Design notes: a minibinder for a DUF4399 domain-containing protein from Chromobacterium

The residue that stands out at this site is a tryptophan on a target strand, with a second tryptophan close by in sequence and histidines around it. Next to this aromatic, polar patch runs a greasier surface of valine, leucine, isoleucine and alanine, and arginines sit at the edge. The target is the DUF4399 domain-containing protein from Chromobacterium, and the binder is a 75-residue minibinder. All structures and outcomes here are computed predictions; none is a laboratory measurement.

Target sequence: MALLALACCAPAQAADAPAPKLVIESPVDGQAVGNALIVRFHAEQIRLAPRYAPAGEPVPAALRGVGHLHVYLDGAAWHWVHATPDPLVLVGLPPGPHQLRLELAAPNHQPLDARQVSFSVSAGDSRRAH
Starting binder sequence: GMKRYRIKILIYRYEGDRVKYVRTETAEIDIPDEVYSPDAPYPYDLRDYVERELPIELENGERVANVKVTEELPQ

In silico complex, binder last:
């Protein structure tokens, strides 16, 4: 009788898959930026696309592996969504220190990961951005 | 439902690996409530919606960077 050599055929590889992860590549913490903020990032084990499901409900099978970013600037209660793999580009920020929080979310808006970065905007370049 | 808003659209272009601000445009656009609400905790990607539904003309290579809702307009 071949009892289960239990672990050998496991769907355990699926259970061991890495969780989705967000990585901010730039700016680095404390970086001074000029006339535009360009946030270069990547997401692991997930694709960014503008596909959504109702909050509080399970993610449909058709949307597995899809996500988006919630973007919080300077601790605001308000956020917006970035749902493409393109860099996040902001222009026209006031000079001085800023903080950006990016939250990786499933299509039903459940948070999956979050990263934060501080940066500063140079005064000379901001005046040219108009 | 949909509501009508006045928005500011900040437009940029890549120059190599750098970004160049091009201009700000003001426009009026109808936005579905599921895409934008001042009270919703998880709005959809308003920038992407505006770029796809484009209430303005973009020249080749131009992209939408920021969108700011400045006013909700009467229906």
């Amino acid at each position: 009788m071949a009892l289960l050599a239990l672990a050998c055929c496991a769907p355990a590889q699926a259970a061991d898959a890495p969780a989705p992860k967000l990585v901010i590549e730039s700016p680095v913490d404390g970086q001074a930026v000029g006339n535009a903020l360009i946030v270069r990032f990547h997401a692991e084990q997930i694709r960014l696309a503008p596909r959504y499901a109702p909050a509080g409900e399970p993610v449909p099978a058709a949307l597995r592996g899809v996500g988006h970013l919630h973007v919080y600037l300077d601790g605001a209660a308000w956020h917006w969504v970035h749902a493409t793999p393109d860099p996040l580009v902001l222009v026209g920020l006031p000079p001085g220190p800023h903080q950006l929080r990016l939250e990786l979310a499933a299509p039903n808006h459940q948070p999956l990961d979050a990263r934060q970065v501080s940066f500063s905007v140079s005064a000379g370049d901001s005046r040219r951005a108009h | 439902g949909m509501k009508r808003y006045r928005i500011k659209i900040l437009i940029y272009r890549y120059e190599g690996d750098r970004v160049k601000y091009v201009r700000t445009e003001t426009a009026e656009i109808d936005i579905p409530d599921e895409v934008y609400s001042p009270d919703a905790p998880y709005p959809y990607d308003l920038r992407d919606y505006v770029e796809r539904e484009l209430p303005i003309e973009l020249e080749n290579g131009e992209r939408v960077a920021n969108v700011k809702v400045t006013e909700e307009l009467p229906q």

The distinctive tryptophan is W80, and its neighbor is W78. In the starting model, binder V19 and Y12 cover the target's V89, while L10 and Y21 reach V91. Binder Y42 sits among the target's H70, H79 and H109, Y44 lies against Y52, and D45 hydrogen-bonds through its side chain to the backbone of A83. Binder N66 does the same to the backbone of V91. This design is the first template.

The thing to know about V19→I/P41→W/D45→V is that it is predicted to weaken the interaction with the target, by a large margin. In the template, V19 on strand 2 rests on the target's A36, I38 and V89, loop residue P41 only brushes H79, and D45 holds the backbone of A83. The variant has no reliable modelled pose, so its new contacts are unknown. One likely cost is at D45, since valine cannot make a side-chain hydrogen bond. The template stays.

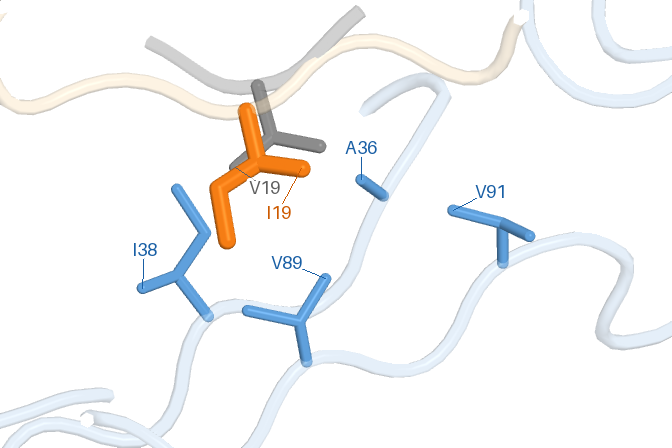
V19→I in close-up, laid onto the earlier design's pose, with the old side chain gray, the new one orange and target residues A36, I38, V89 and V91 blue. The close-ups each come from a single predicted structure, whose polar contacts are dashed; the text counts only contacts that most of the models share.

Assuming the binder acquires R18→N/V19→L/P41→T, the complex with the target is expected to be much less stable. Binder R18 has only a loose contact with the target's I38 and P41 a loose one with H79, so V19, seated on A36, I38 and V89, has the most to lose. Leucine is larger than valine and may fit poorly there, but the pose is too uncertain to show it. The template is unchanged.

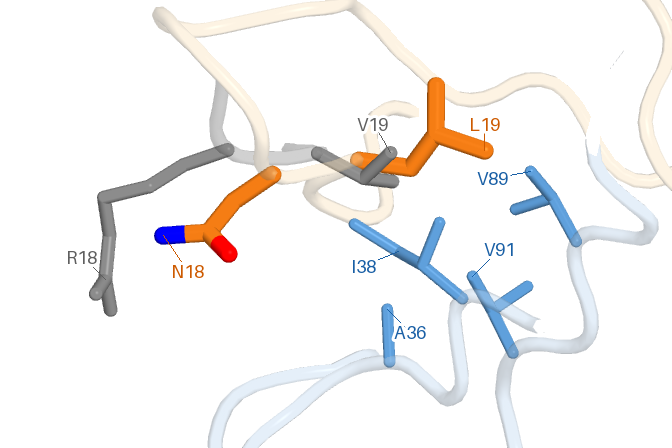
V19→L and R18→N in close-up, laid onto the earlier design's pose, near target residues A36, I38, V89 and V91.

Consequence of Y21→F/Y42→F/Y44→I: weakened binding, by prediction. Three tyrosines change at once: Y21 on strand 2, against the target's V91 and A129; Y42 in its histidine pocket; and Y44 against Y52. Two lose a hydroxyl and the third loses its ring. The loss of polarity and aromatic surface may matter, but without a trustworthy pose the share of each change stays open. The template is kept.

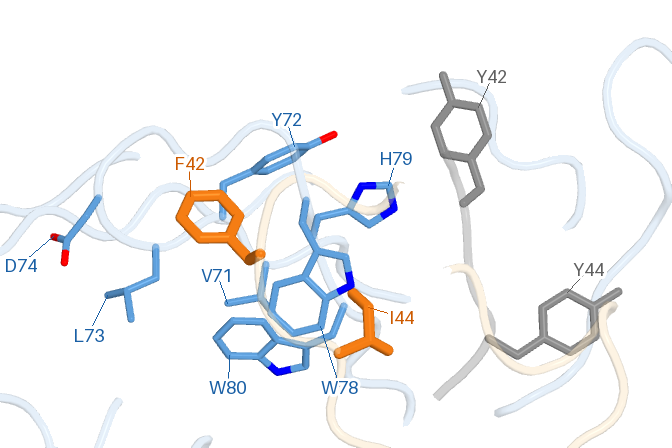
Y42→F and Y44→I in close-up, laid onto the earlier design's pose, with target residues including Y72, W78, H79 and W80.

The L10→N/P43→E/D45→Y variant is thought to leave this binder about as able to bind the target as before. Here the model does give a pose. N10 still lies on the target's V91 and adds a side-chain hydrogen bond to its backbone. E43 keeps only light contacts, now with W78, H79 and W80. Y45 gives up V81 and A83 for Y52, while binder Y44 lets go of Y52. Gains and losses probably offset each other. With no clear advantage, the variant is not carried forward.

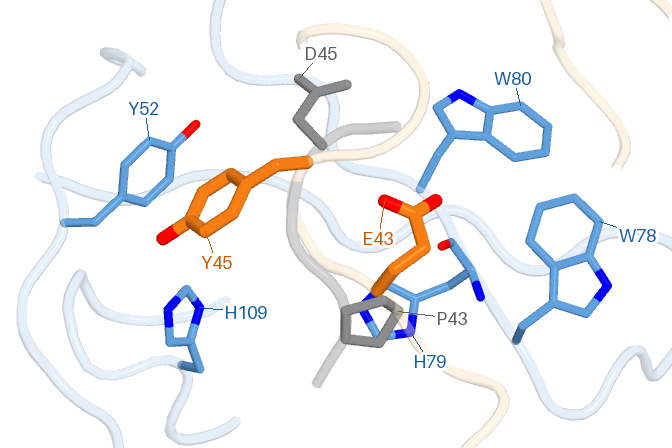
D45→Y and P43→E in close-up, with the old binder laid onto the new pose, near target residues Y52, W78, H79, W80 and H109.

The thing to know about Y42→H/R63→K is that it is predicted to weaken the interaction with the target. Binder Y42 packs among H70, H79 and H109, and loop residue R63 forms a salt bridge with the target's D86. Lysine keeps the positive charge and histidine keeps an aromatic ring, so simple chemistry does not explain the drop, and no dependable pose fills the gap. The template stands.

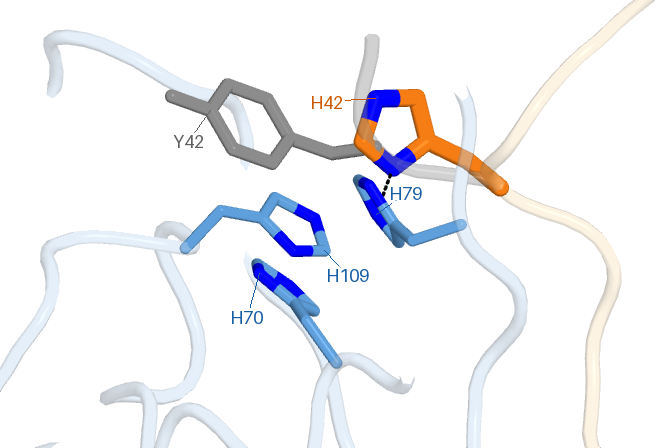
Y42→H in close-up, with target residues H70, H79 and H109.

Assuming the binder acquires Y12→F/N66→W, the complex with the target is predicted to be less stable. Binder Y12, on strand 1, covers V89. Loop residue N66 touches L90 and hydrogen-bonds to the backbone of V91. Tryptophan brings a much larger surface but is unlikely to replace that hydrogen bond, which may be part of the cost. The variant's pose is not resolved with confidence, and the template does not move.

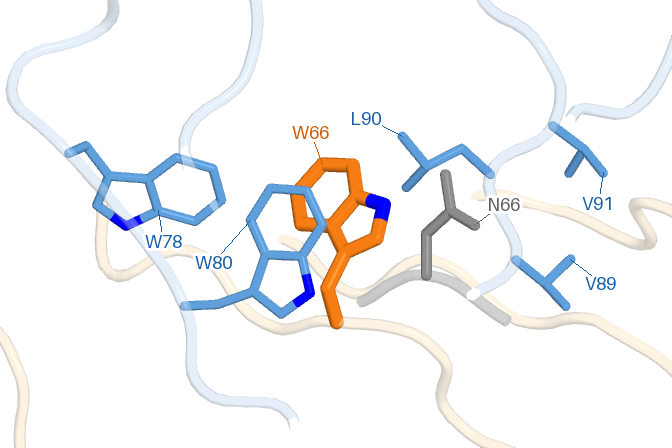
N66→W in close-up, with target residues W78, W80, V89, L90 and V91.

Consequence of Y42→F/P43→K/Y44→W: weakened binding, as modelled. The changes fall in one loop, where the template has Y42 among the three histidines, P43 lightly touching H79 and V81, and Y44 on Y52. F42 and W44 remain aromatic, so ring character alone does not seem to be enough. Which change does the harm cannot be told, as the new pose is unclear. The template remains.

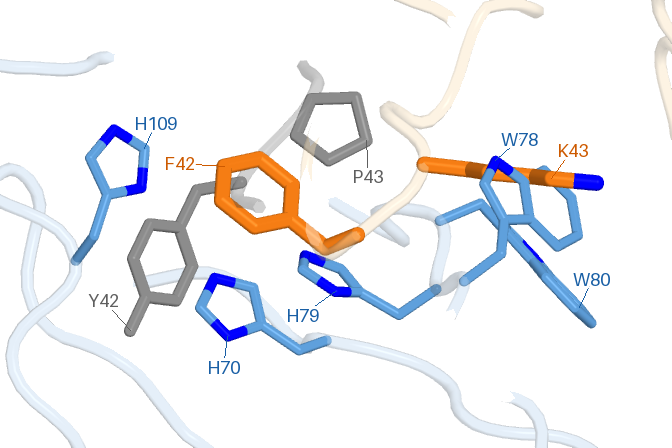
Y42→F and P43→K in close-up, laid onto the earlier design's pose, near target residues H70, W78, H79, W80 and H109.

The K20→E/N66→W variant is thought to leave this binder less able to bind the target. K20, on strand 2, has just a slight contact with the target's N35, and its change reverses the charge. N66 again exchanges a small polar side chain, bonded to the backbone of V91, for a bulky aromatic one. Losing that bond is a plausible cost, though the model places the variant too vaguely to confirm it. The template carries on.

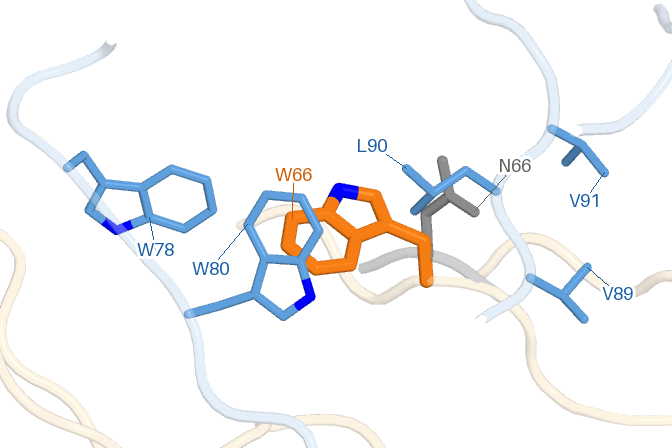
N66→W in close-up, laid onto the earlier design's pose, with target residues W78, W80, V89, L90 and V91.

The thing to know about Y42→H/N66→W is that it is predicted to weaken the interaction with the target. It alters both the histidine pocket and the L90–V91 edge. As before, tryptophan at 66 probably forfeits the hydrogen bond that asparagine makes to V91. What H42 does is unknown, because the pose is not dependable. The template is still the starting design.

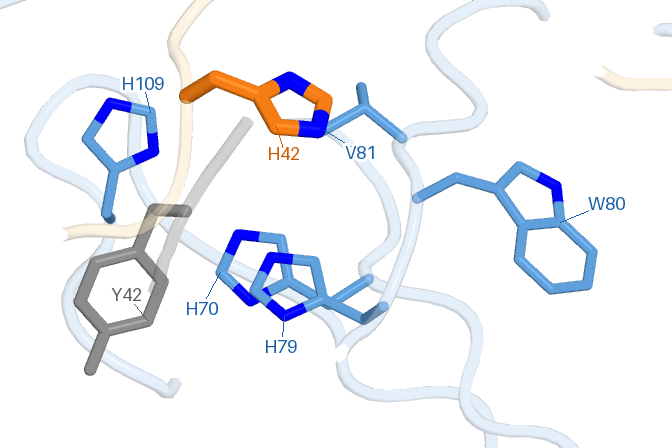
Y42→H in close-up, with target residues H70, H79, W80, V81 and H109.

Assuming the binder acquires Y14→F/D45→I, the complex with the target is expected to be far less stable. Binder Y14 grazes P87 and V89 from strand 1, a minor contact. D45 packs on V81 and A83 and bonds to the backbone of A83. Isoleucine is greasy and cannot make that bond, a likely part of the loss, though the variant has no firm pose to check. The template is retained.

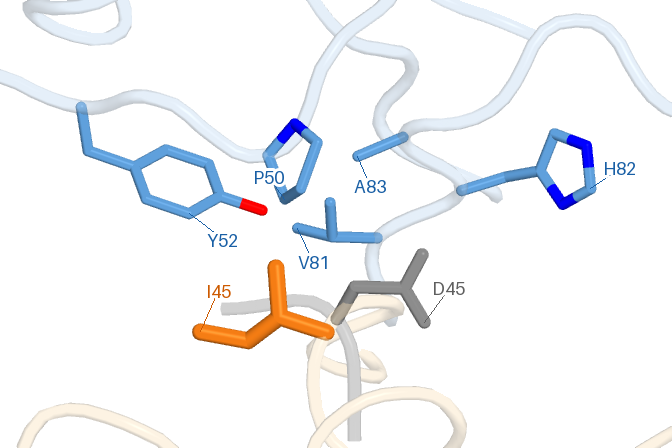
D45→I in close-up, laid onto the earlier design's pose, with target residues P50, Y52, V81, H82 and A83.

Consequence of E34→D/Y42→H/Y44→P: strengthened binding, by prediction. H42 keeps its packing on H70 and H109 and now hydrogen-bonds to H79, while P44 still lies against Y52. D34 has no steady target contact. The binder also shifts, and V19 loses A36 and V89 while N66 loses its bond to V91. The new polar contact at H79 may help, but the three changes are not separated. This variant becomes the template, with D34, H42 and P44.

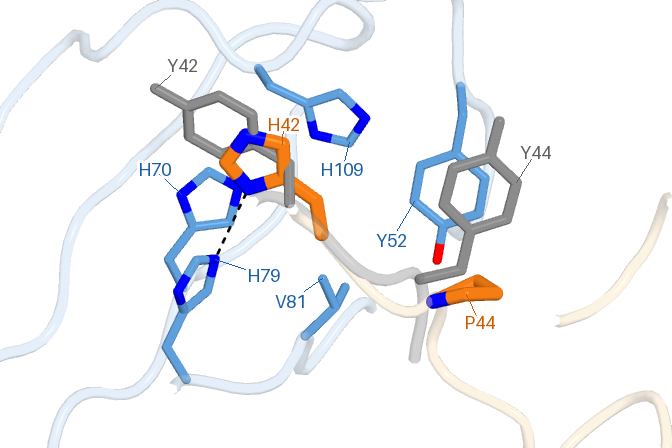
Y42→H and Y44→P in close-up, with target residues Y52, H70, H79, V81 and H109.

The L10→Y/P41→D/D45→Q variant is thought to leave this binder less able to bind the target. Y10 spreads over W78, V91 and G92, and V19 regains A36 and V89. Against that, D41 lacks the backbone hydrogen bond P41 makes to H79, Q45 loses its hold on V81 and A83, H42 parts from H70 and loses its bond to H79, and P44 leaves Y52. The lost loop contacts probably outweigh the added aromatic surface. The template keeps L10, P41 and D45.

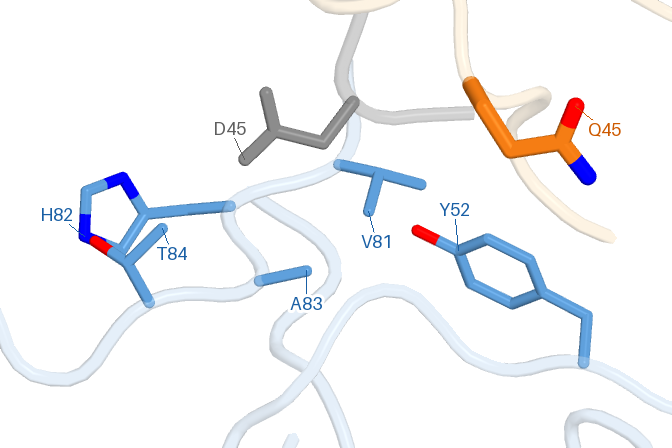
D45→Q in close-up, with target residues Y52, V81, H82, A83 and T84.

The thing to know about L10→P/Y12→F/N66→W is that it is predicted to strengthen the interaction with the target. P10 has only a light touch on V91, and F12 stays on V89. W66 packs on W78, W80 and L90, where N66 merely grazes W80 in the template. As the pose shifts, V19 recovers A36 and V89. N66 no longer has its bond to V91 in this template, so tryptophan may have less to give up and more aromatic surface to gain. The new template adds P10, F12 and W66.

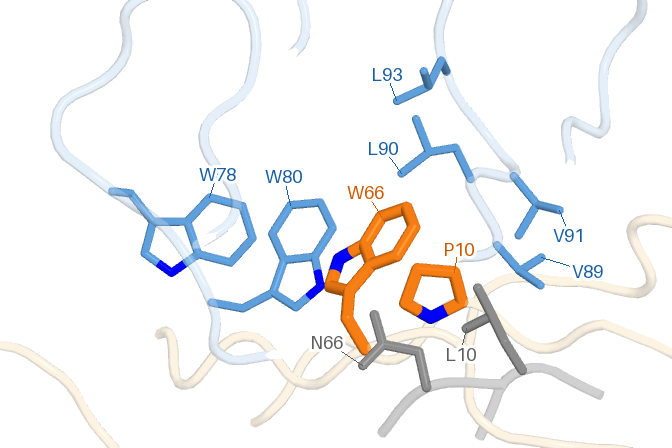
N66→W and L10→P in close-up, with target residues W78, W80, V89, L90, V91 and L93.

Assuming the binder acquires P10→K/F12→Y, the complex with the target is predicted to be less stable. K10 has light contacts with V91 and G92, and Y12 still covers V89. Elsewhere, D45 loses its side-chain bond to the backbone of A83 and W66 loses L90, although Y21 gains N35 and P43 gains a backbone bond to V81. A charged lysine beside valine is a plausible poor match, but the two changes are not told apart. The template holds.

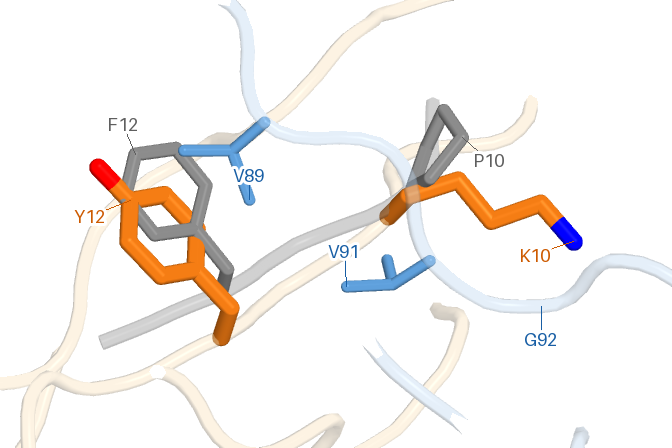
F12→Y and P10→K in close-up, with target residues V89, V91 and G92.

Consequence of V19→A/P41→Y/A65→V: much weakened binding, as computed. V19 is again the residue with firm packing, on A36, I38 and V89, while P41 and A65 have only light contacts. Alanine is smaller than valine and probably leaves part of that greasy surface uncovered. There is no reliable pose to show how Y41 and V65 contribute. The template is untouched.

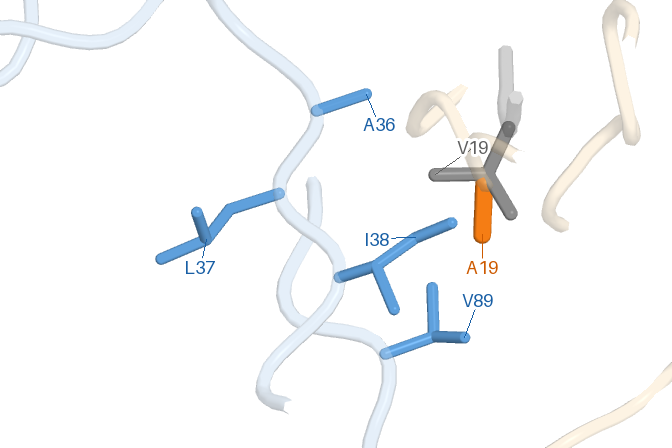
V19→A in close-up, laid onto the earlier design's pose, with target residues A36, L37, I38 and V89.

The K20→E/S37→D variant is thought to leave this binder better able to bind the target. E20 keeps a light contact with A36 and adds one with R127, where its negative charge may suit the arginine better than lysine's positive one. D37, in a loop, has no steady target contact, so its part is unexplained. P43 also gains packing on V81, while binder R18 now lies near the like-charged R128. E20 and D37 join the template.

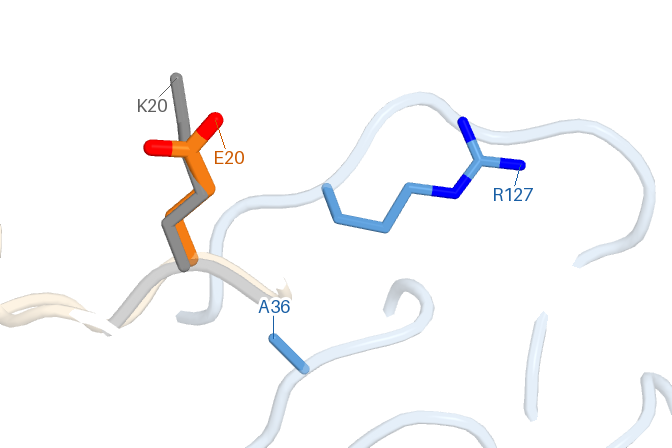
K20→E in close-up, with target residues A36 and R127.

That variant is the overall best, and is predicted to be far better than the starting design. It carries L10→P, Y12→F, K20→E, E34→D, S37→D, Y42→H, Y44→P and N66→W.

Final binder sequence: GMKRYRIKIPIFRYEGDRVEYVRTETAEIDIPDDVYDPDAPHPPDLRDYVERELPIELENGERVAWVKVTEELPQ

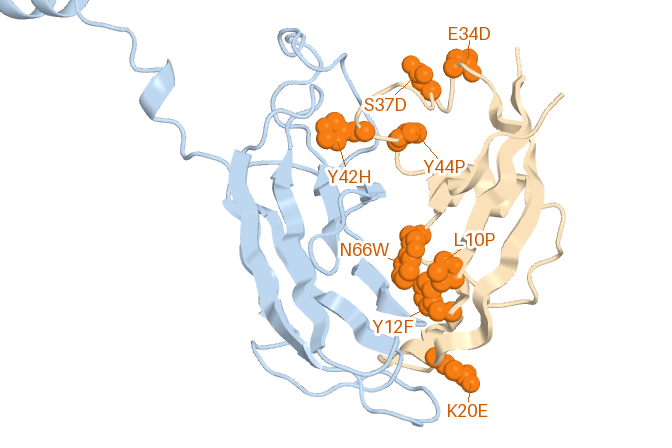
The whole final complex, with the target pale blue, the binder pale orange and the side chains that differ from the start shown as orange spheres.

Taken together, the predictions favor a binder that treats the site as three zones. On the greasy strands, V19 covers A36, I38 and V89. Isoleucine, leucine and alanine there all appear in much weaker variants, always with other changes, so a valine-sized side chain is the safe choice. Position 12 wants an aromatic ring on V89, and either tyrosine or phenylalanine provides one. Position 10 tolerates proline in the best design, while lysine and tyrosine fall in weaker variants.

Around the tryptophans and histidines, context matters most. W66 covers W78, W80, L90 and V91 in the final model, yet tryptophan there accompanies weaker predictions in every variant built on the starting design. H42 likewise does well only alongside D34 and P44, so these residues are best moved as a set. Phenylalanine at 42 is best avoided. D45 deserves to stay: valine, isoleucine and glutamine all come with losses, and tyrosine at best breaks even. P41 is also best left alone, since every replacement comes in a weaker variant.

At the edge, the target's R127 and R128 favor negative charge. E15 forms a salt bridge with R128 in the final model, and E20 lies near R127, though glutamate at 20 also appears in a weaker variant with W66. Added positive charge facing these arginines is the thing to avoid.